Researcher: The target is a single-stranded DNA-binding protein from Xanthomonadaceae, or possibly one domain of it: MSTVAAPASPSTAVASINADIPHLVIVNGRAAPRTVKKKDGTSMIFNEQRAAIVKPDRDFPEPFTINLQEGQDPFPPGKYLLSCEALDVGDFDSLRVARRIRLIPFSQLGLK

The starting design is a 76-residue minibinder: GLSEEDKEELKLMARAFIRKLRRAAKKEKSPKVKKELEKIIKNLQKLIKALENANDKEEDRIEFIIYAIMIAYGIQ

A model of the two together, with the target as the first chain:
């Protein structure tokens, strides 16, 4: 079964929307493993992926680390939005970012 | 850190991207978008200059930020 390559050229209208949208970028599609020694002498591997936050009111993208959870594949390079699935409501109705980062690629939304 | 060869390649790539942004800015009819493109150009120029005197950790961070800018503002 072949996947239809792309919808009819939405790019002009979507491109103008993209110019101002704060978003996230993934630069390198590979995880960087980090080995941590546990108290019992065994080792565990944390998979990290560096990303950056892009906001129009900031001069530079702001790097941060995604800690990939068990079974979570690294994100391919590209542009993303943070999914609300990555948010939790905590005490006193506070909003918090969950441990498992959930991202929506621009391509899934027809954005460039 | 970066080897001198990798640093020079990064600068060349960033300068090529600046040329693309300048061409886009010249053609841009929206004053708001034009101003944003010119801001990105200035910020890239600052990063290229900072790379000249950066230590190894600073070089790695600057390289990452330059690539992030290219992904964020890449012109089709």
């Amino acid at each position: 079964m072949s996947t239809v390559a792309a919808p009819a050229s939405p790019s002009t209208a979507v491109a103008s929307i993209n110019a101002d949208i704060p978003h996230l970028v993934i630069v390198n599609g590979r995880a960087a493993p980090r080995t941590v020694k546990k108290k019992d002498g065994t080792s565990m591997i944390f998979n990290e992926q560096r990303a950056a936050i892009v906001k129009p009111d900031r001069d530079f993208p702001e790097p941060f680390t995604i800690n990939l959870q068990e079974g979570q594949d690294p994100f391919p390079p590209g542009k993303y939005l943070l999914s609300c699935e990555a948010l939790d409501v905590g005490d006193f109705d506070s909003l918090r970012v969950a441990r498992r980062i959930r991202l929506i690629p621009f391509s899934q939304l027809g954005l460039k | 850190g970066l080897s001198e060869e990798d640093k020079e390649e990064l600068k060349l790539m960033a300068r090529a991207f600046i040329r693309k942004l300048r061409r886009a800015a010249k053609k841009e009819k929206s004053p708001k978008v034009k101003k944003e493109l010119e801001k990105i150009i200035k910020n890239l120029q600052k990063l290229i200059k900072a790379l000249e005197n950066a230590n190894d950790k600073e070089e790695d961070r600057i390289e990452f930020i330059i690539y992030a800018i290219m992904i964020a503002y890449g012109i089709q």

Where does it sit?

Modeller: Its third helix lies across target strands carrying Val25, Arg50 and Val54, while its second reaches the target's Asp20 and the loop holding Asp59, Phe60 and Pro61. Every structure and effect here is predicted, with no binding measurements involved. Each variant is compared with the reference, the best design so far.

Researcher: Is mutating the binder with Phe64Glu and Tyr73Leu something I'd regret, binding-wise?

Modeller: Probably; predicted binding gets worse. Binder Phe64 covers the target's Val27, Arg50, Ala51 and Pro63. Glutamate forms a salt bridge with Arg50 but leaves Val27 and Ala51, perhaps a poor trade. Binder residue 73 also swaps target Val54 for Ile17, so either mutation could be responsible.

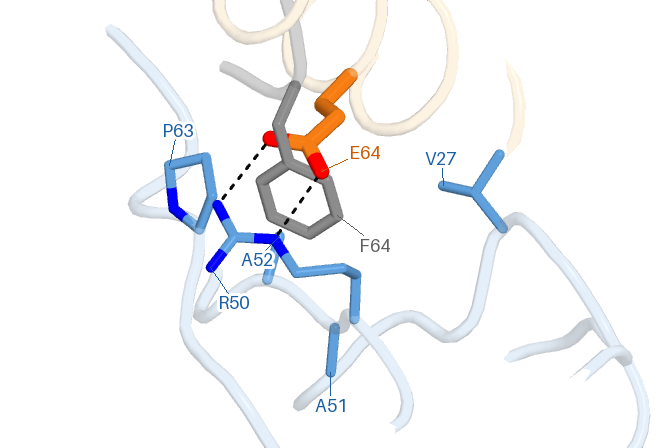
Phe64Glu near target Val27, Arg50 and Pro63, with the old side chain gray, the new one orange and target residues blue. Here and below, any dashes link polar atoms that lie close in one sampled model; the discussion ignores those that don't recur across predictions.

Researcher: Suppose Ile69Phe and Ile71Val were introduced. What would happen to binding?

Modeller: It would likely improve, and this becomes the reference. Binder Ile69 touches only target Pro61, whereas phenylalanine also reaches Phe60. Val71 keeps isoleucine's contacts with target Val25, Val27 and Gly78. The added aromatic packing is a plausible cause, though the mutations come together.

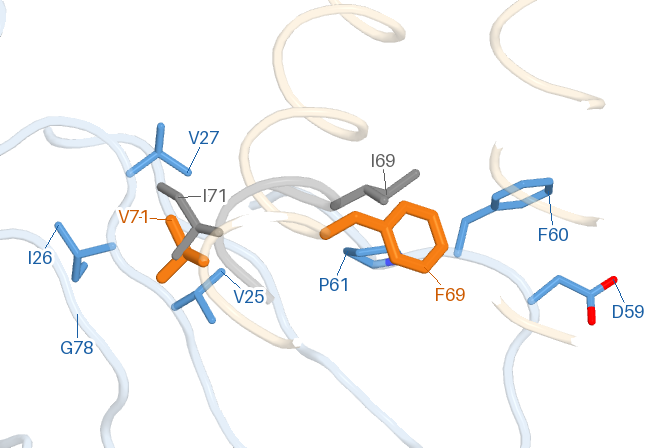
Ile69Phe and Ile71Val with target Val25, Val27, Phe60 and Pro61.

Researcher: Do Glu36Asp, Ala68Glu and Val71Ala improve binding, or are they a liability?

Modeller: They're a major predicted liability, with no reliable placement of the binder. In the reference, binder Ala68 rests on target Pro61, where a larger, charged group may not fit. Shrinking Val71 could also cost nonpolar packing, and Asp36 retains a negative charge that sat near target Asp20.

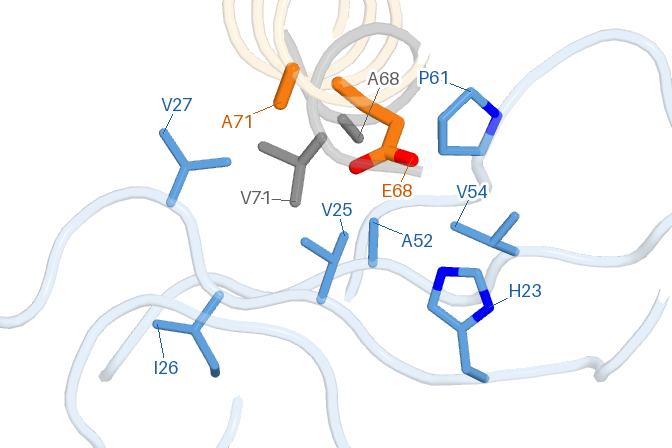
Ala68Glu and Val71Ala with target Val25, Val27 and Pro61.

Researcher: Would I regret ordering Lys32Arg with Glu36Ile and Ala72Leu?

Modeller: Probably; binding is expected to weaken. Binder Lys32 has a salt bridge with target Asp20, which arginine only grazes. Ile36 picks up target Ile17. Leu72 adds target His23 and Val25 but loses alanine's backbone hydrogen bond to Lys79, and its binder neighbours lose packing, which suggests crowding.

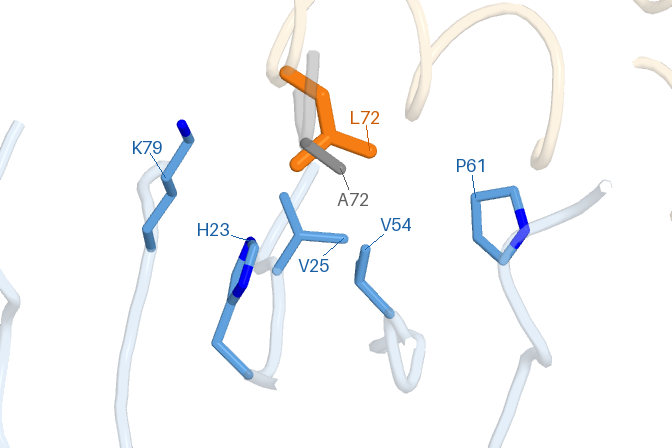
Ala72Leu with target His23, Val25, Val54 and Lys79.

Researcher: What would happen with Leu21Met and Asn43Tyr?

Modeller: Binding would probably weaken sharply. Binder Asn43 hydrogen-bonds to the backbone of target Asp59. Tyrosine still bonds to that residue and packs on Phe60, but binder Lys39 loses its salt bridge with Asp59, and Ile65 leaves target Pro61. The ring may disturb the fit. Residue 21 has no lasting target contact, though it could affect the binder's fold.

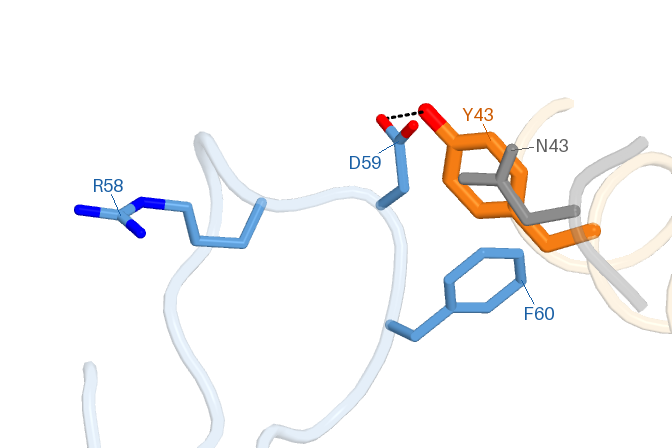
Asn43Tyr with target Arg58, Asp59 and Phe60.

Researcher: Are Glu36Thr and Phe64His a help or a liability?

Modeller: Neither; they're predicted to be neutral, so the reference stays. Binder His64 gives up target Val27 but keeps Arg50 and Pro63 and hydrogen-bonds to Ala51's backbone. Thr36 removes a like charge near target Asp20, and binder Glu63 pairs with Arg50. Gains and losses may cancel.

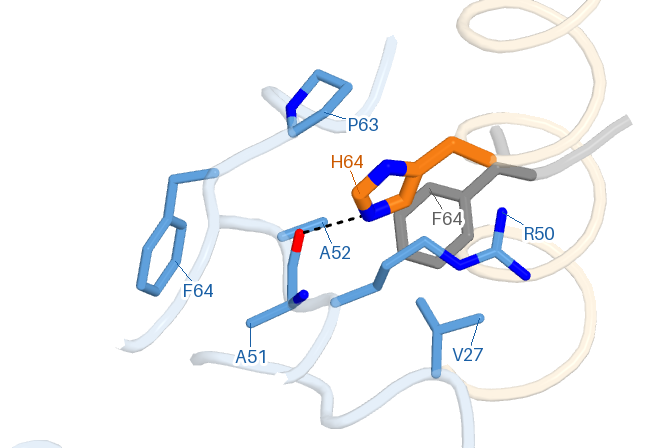
Phe64His with target Val27, Arg50, Ala51 and Pro63.

Researcher: Would I regret Leu37Phe, Asn43Ser and Tyr73Lys?

Modeller: Probably; modelled binding gets worse. Binder residue 37 loses target Ile17, and Lys73 only brushes Asp20 and Val54, where tyrosine packs on Ile17 and Val54. Ser43 keeps the backbone hydrogen bond, but the binder's salt bridges to target Asp20 and Asp59 disappear. These losses may add up.

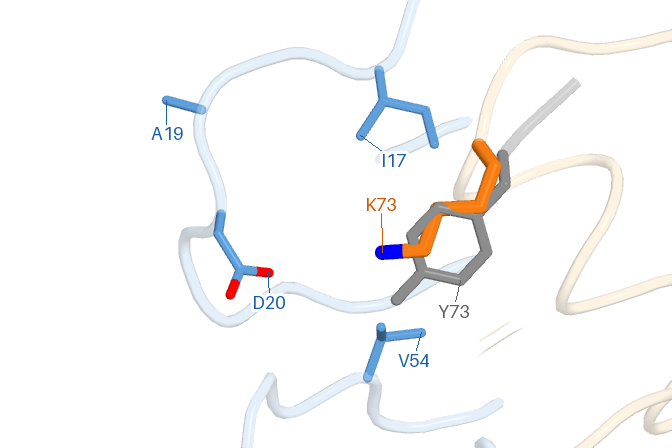
Tyr73Lys with target Ile17, Asp20 and Val54.

Researcher: Suppose we introduced Leu37Tyr, Phe69Asp and Ile75Ser?

Modeller: Binding would likely be far weaker, and no dependable complex emerges. All three replace nonpolar binder residues: Leu37 against target Ile17, Phe69 against Phe60 and Pro61, and Ile75 against Val14. I suspect the aspartate most, since burying a charge is costly.

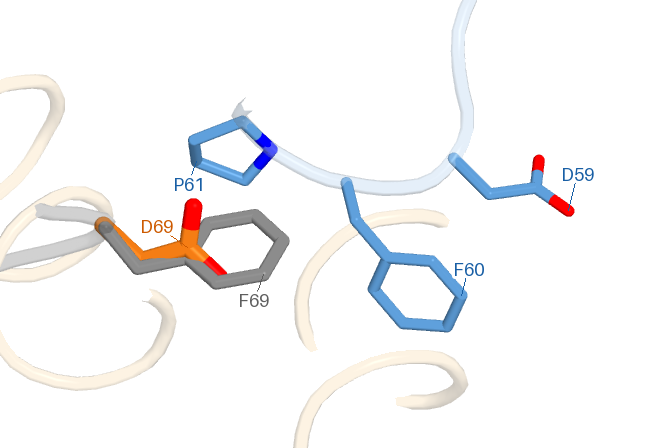
Phe69Asp with target Asp59, Phe60 and Pro61, the variant overlaid on the earlier design's pose.

Researcher: Do Ala16Gly, Glu36Ile and Phe64Leu help or hurt?

Modeller: Neither, in the prediction. Binder Leu64 loses target Ala51 but still covers Val27, Arg50 and Pro63, so a ring seems dispensable there. Ile36 replaces like-charge proximity with packing on target Ala19 and Asp20. Binder residue 16 stays off the interface.

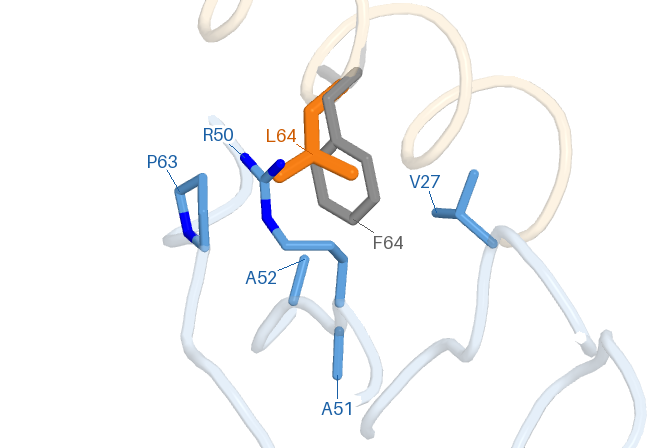
Phe64Leu with target Val27, Arg50, Ala51 and Pro63.

Researcher: Is a variant with Asn43His, Phe64Tyr and Ala68Leu one I'd regret?

Modeller: Very probably; predicted binding falls steeply, leaving no trustworthy pose. Each mutation enlarges a binder residue already in contact: Asn43 at target Asp59, Phe64 at Val27 and Pro63, and Ala68 at Pro61. Overcrowding is plausible, but I can't assign it to one position.

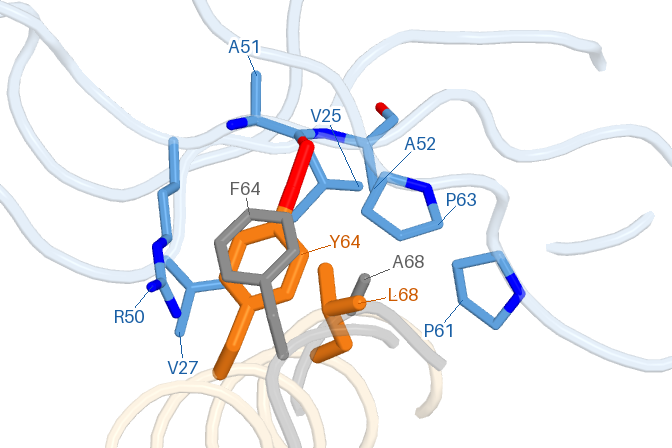
Phe64Tyr and Ala68Leu with target Val27, Arg50, Pro61 and Pro63.

Researcher: What would Leu47Met and Phe69Leu do?

Modeller: They would probably weaken binding greatly. Binder Met47 touches target Phe60 just as leucine does, but Leu69 loses Phe60 and holds only Pro61. That suggests being hydrophobic isn't enough at 69, although methionine may contribute to the drop.

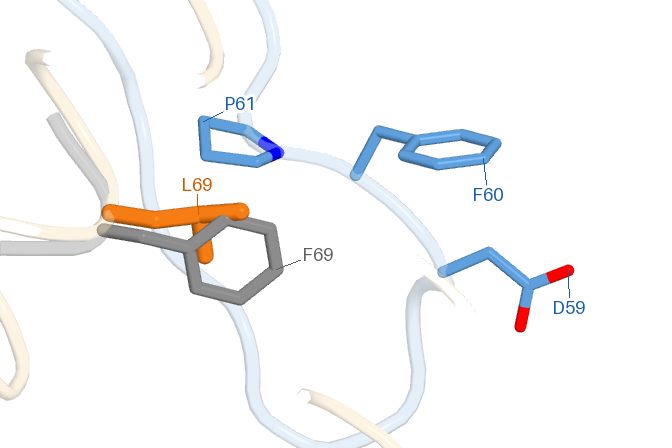
Phe69Leu with target Asp59, Phe60 and Pro61.

Researcher: Are Arg61Glu, Val71Lys and Ile75Val an improvement or a liability?

Modeller: Neither; predicted binding is about the same. Binder Glu61 turns repulsion from target Arg50 into a salt bridge but loses Pro63. Lys71 keeps target Val25 and Gly78, presumably through its hydrocarbon stem, while dropping Val27, and Val75 hardly reaches Val14. Better charge pairing may offset thinner packing.

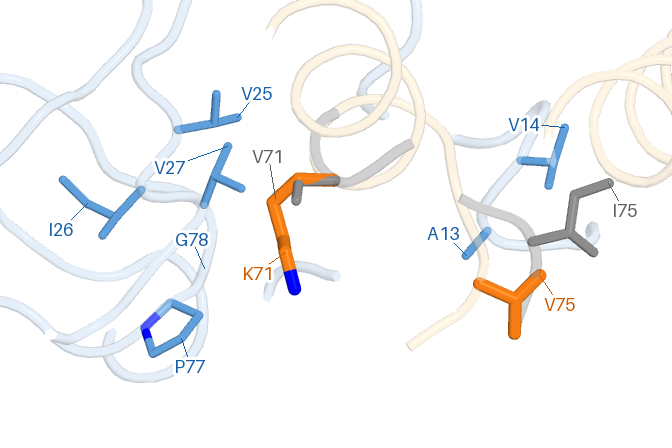
Val71Lys and Ile75Val with target Val14, Val25, Val27 and Gly78.

Researcher: Would I regret Lys27Tyr, Glu36Ala and Gln76Glu?

Modeller: No, predicted binding improves, and this is the new reference. Binder Glu36 sits near the like-charged target Asp20, whereas alanine packs on Ile17. The pose shifts, bringing binder Val33 and Ile40 onto Ile17 too, and Val33 onto Val14. That may outweigh losing binder Lys32's salt bridge and Tyr73's contact with target Val54. Tyr27 and Glu76 make no lasting contact, but indirect effects remain possible.

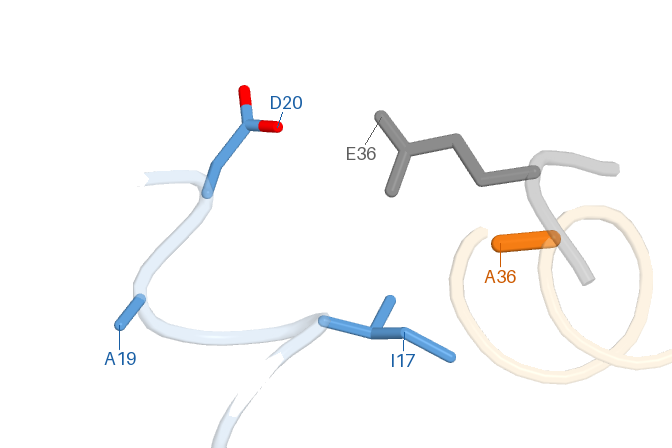
Glu36Ala with target Ile17, Ala19 and Asp20.

Researcher: Suppose Glu28Met, Phe69Lys and Ala72Thr were added?

Modeller: Binding would likely be much weaker, and the binder's position becomes uncertain. Lysine puts a charge where binder Phe69 meets target Phe60 and Pro61. Branched threonine may crowd the spot where Ala72's backbone hydrogen-bonds to target Ser16 and Lys79. Binder Glu28 only skims target Val14, making it a lesser suspect.

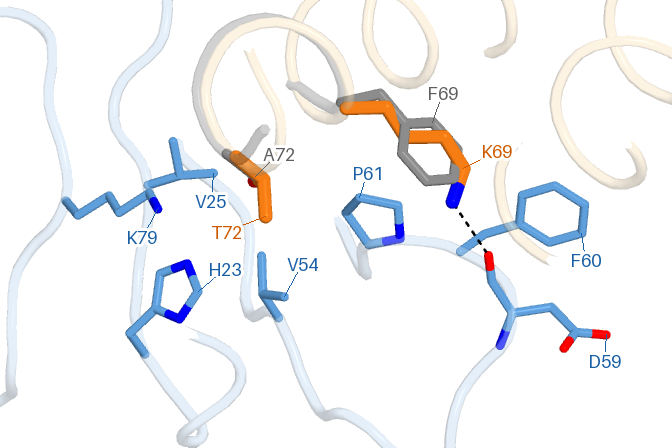
Phe69Lys and Ala72Thr with target Val54, Phe60, Pro61 and Lys79.

Researcher: Do Lys35Arg and Lys39Arg improve binding or harm it?

Modeller: Neither; they come out neutral in the prediction. Binder Arg39 preserves the salt bridge with target Asp59 and adds backbone hydrogen bonds to Pro56 and Asp57, while residue 35 stays clear of the target. Such bonds may offer little advantage over bonding to water.

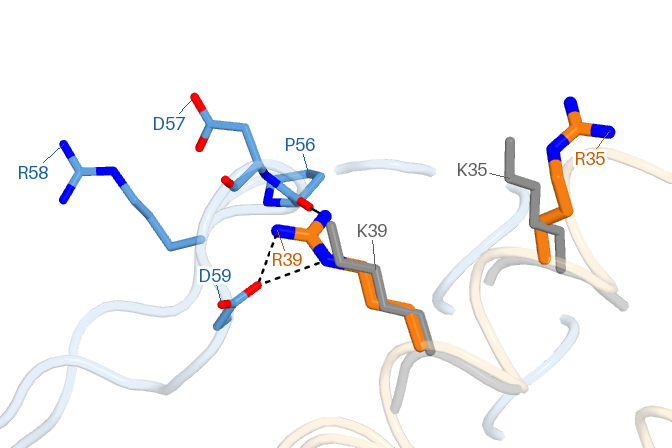
Lys35Arg and Lys39Arg with target Pro56, Asp57 and Asp59.

Researcher: Would I regret ordering Ala36Thr with Leu37Tyr?

Modeller: Not really; expected binding is essentially unchanged. The pose shifts, and binder residues 33, 36, 37 and 40 all leave target Ile17. Instead, binder Thr36 hydrogen-bonds to target Asp20, Lys39 bonds to Pro56's backbone, and Tyr73 meets Ala19. This edge seems to allow alternative arrangements.

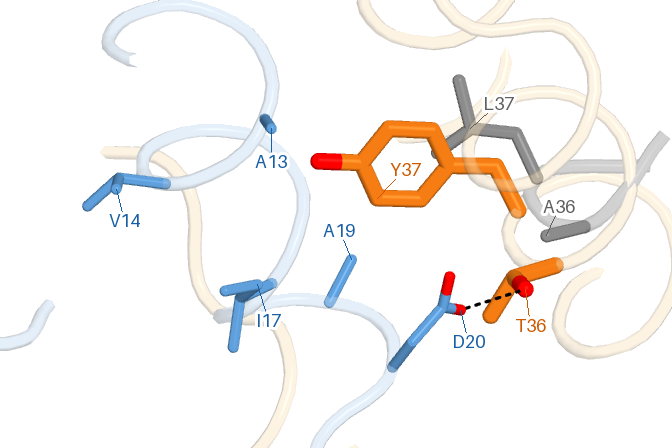
Ala36Thr and Leu37Tyr with target Val14, Ile17 and Asp20.

Researcher: What would happen with Phe69Val and Tyr73Leu?

Modeller: Binding would probably weaken a great deal. Binder Val69 keeps target Pro61 but loses Phe60, and Leu73 gives up tyrosine's packing on target Ala13, Ser16 and Ile17. The pose moves, and binder residues 33, 36 and 37 come off Ile17. Both smaller side chains may simply fall short.

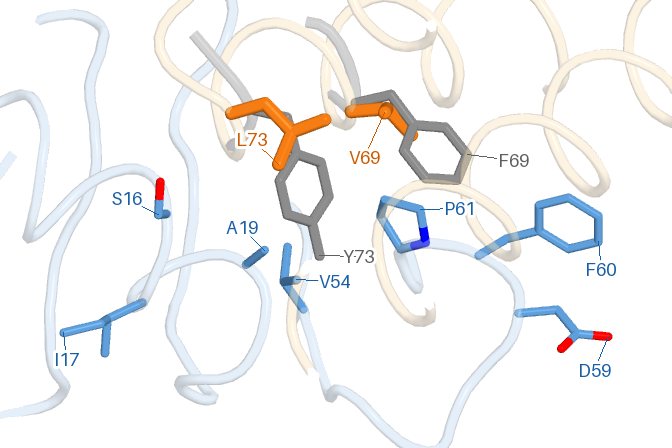
Phe69Val and Tyr73Leu with target Ser16, Ile17, Phe60 and Pro61.

Researcher: Which design comes out best overall?

Modeller: The one carrying Lys27Tyr, Glu36Ala, Ile69Phe, Ile71Val and Gln76Glu. It has a confidently modelled interface and better predicted binding than the start: GLSEEDKEELKLMARAFIRKLRRAAKYEKSPKVKKALEKIIKNLQKLIKALENANDKEEDRIEFIIYAFMVAYGIE

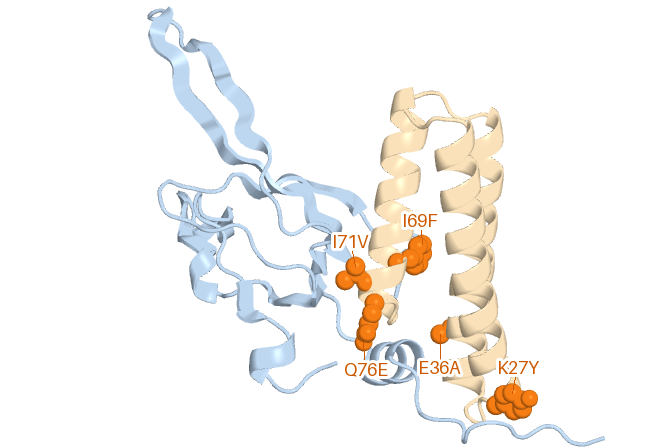
The final complex, with the target pale blue, the binder pale orange and side chains that differ from the start as orange spheres.

Researcher: So what does this target want from a binder?

Modeller: The predictions chiefly favor nonpolar packing on target Phe60 and Pro61, with phenylalanine at binder position 69, supported by Leu47, Ile65 and a small Ala68. Every variant that replaces Phe69 fares far worse, though each carries other mutations.

They also favor binder Asn43 against the backbone of target Asp59, lysine or arginine at 39 for its charge, and alanine at 72 beside target Val54 and Lys79. Around target Ile17, the best design uses Tyr73 and the nonpolar Val33, Ala36, Leu37 and Ile40, though a more polar arrangement does about as well.

Binder positions 64 and 71, over the target's strands, are more forgiving: Phe64 and Val71 serve, but variants with leucine or histidine at 64, or lysine at 71, hold level. The predictions argue against charge at 68 or 69, extra bulk at 43, 68 or 72, and assuming that another salt bridge or hydrogen bond will strengthen binding.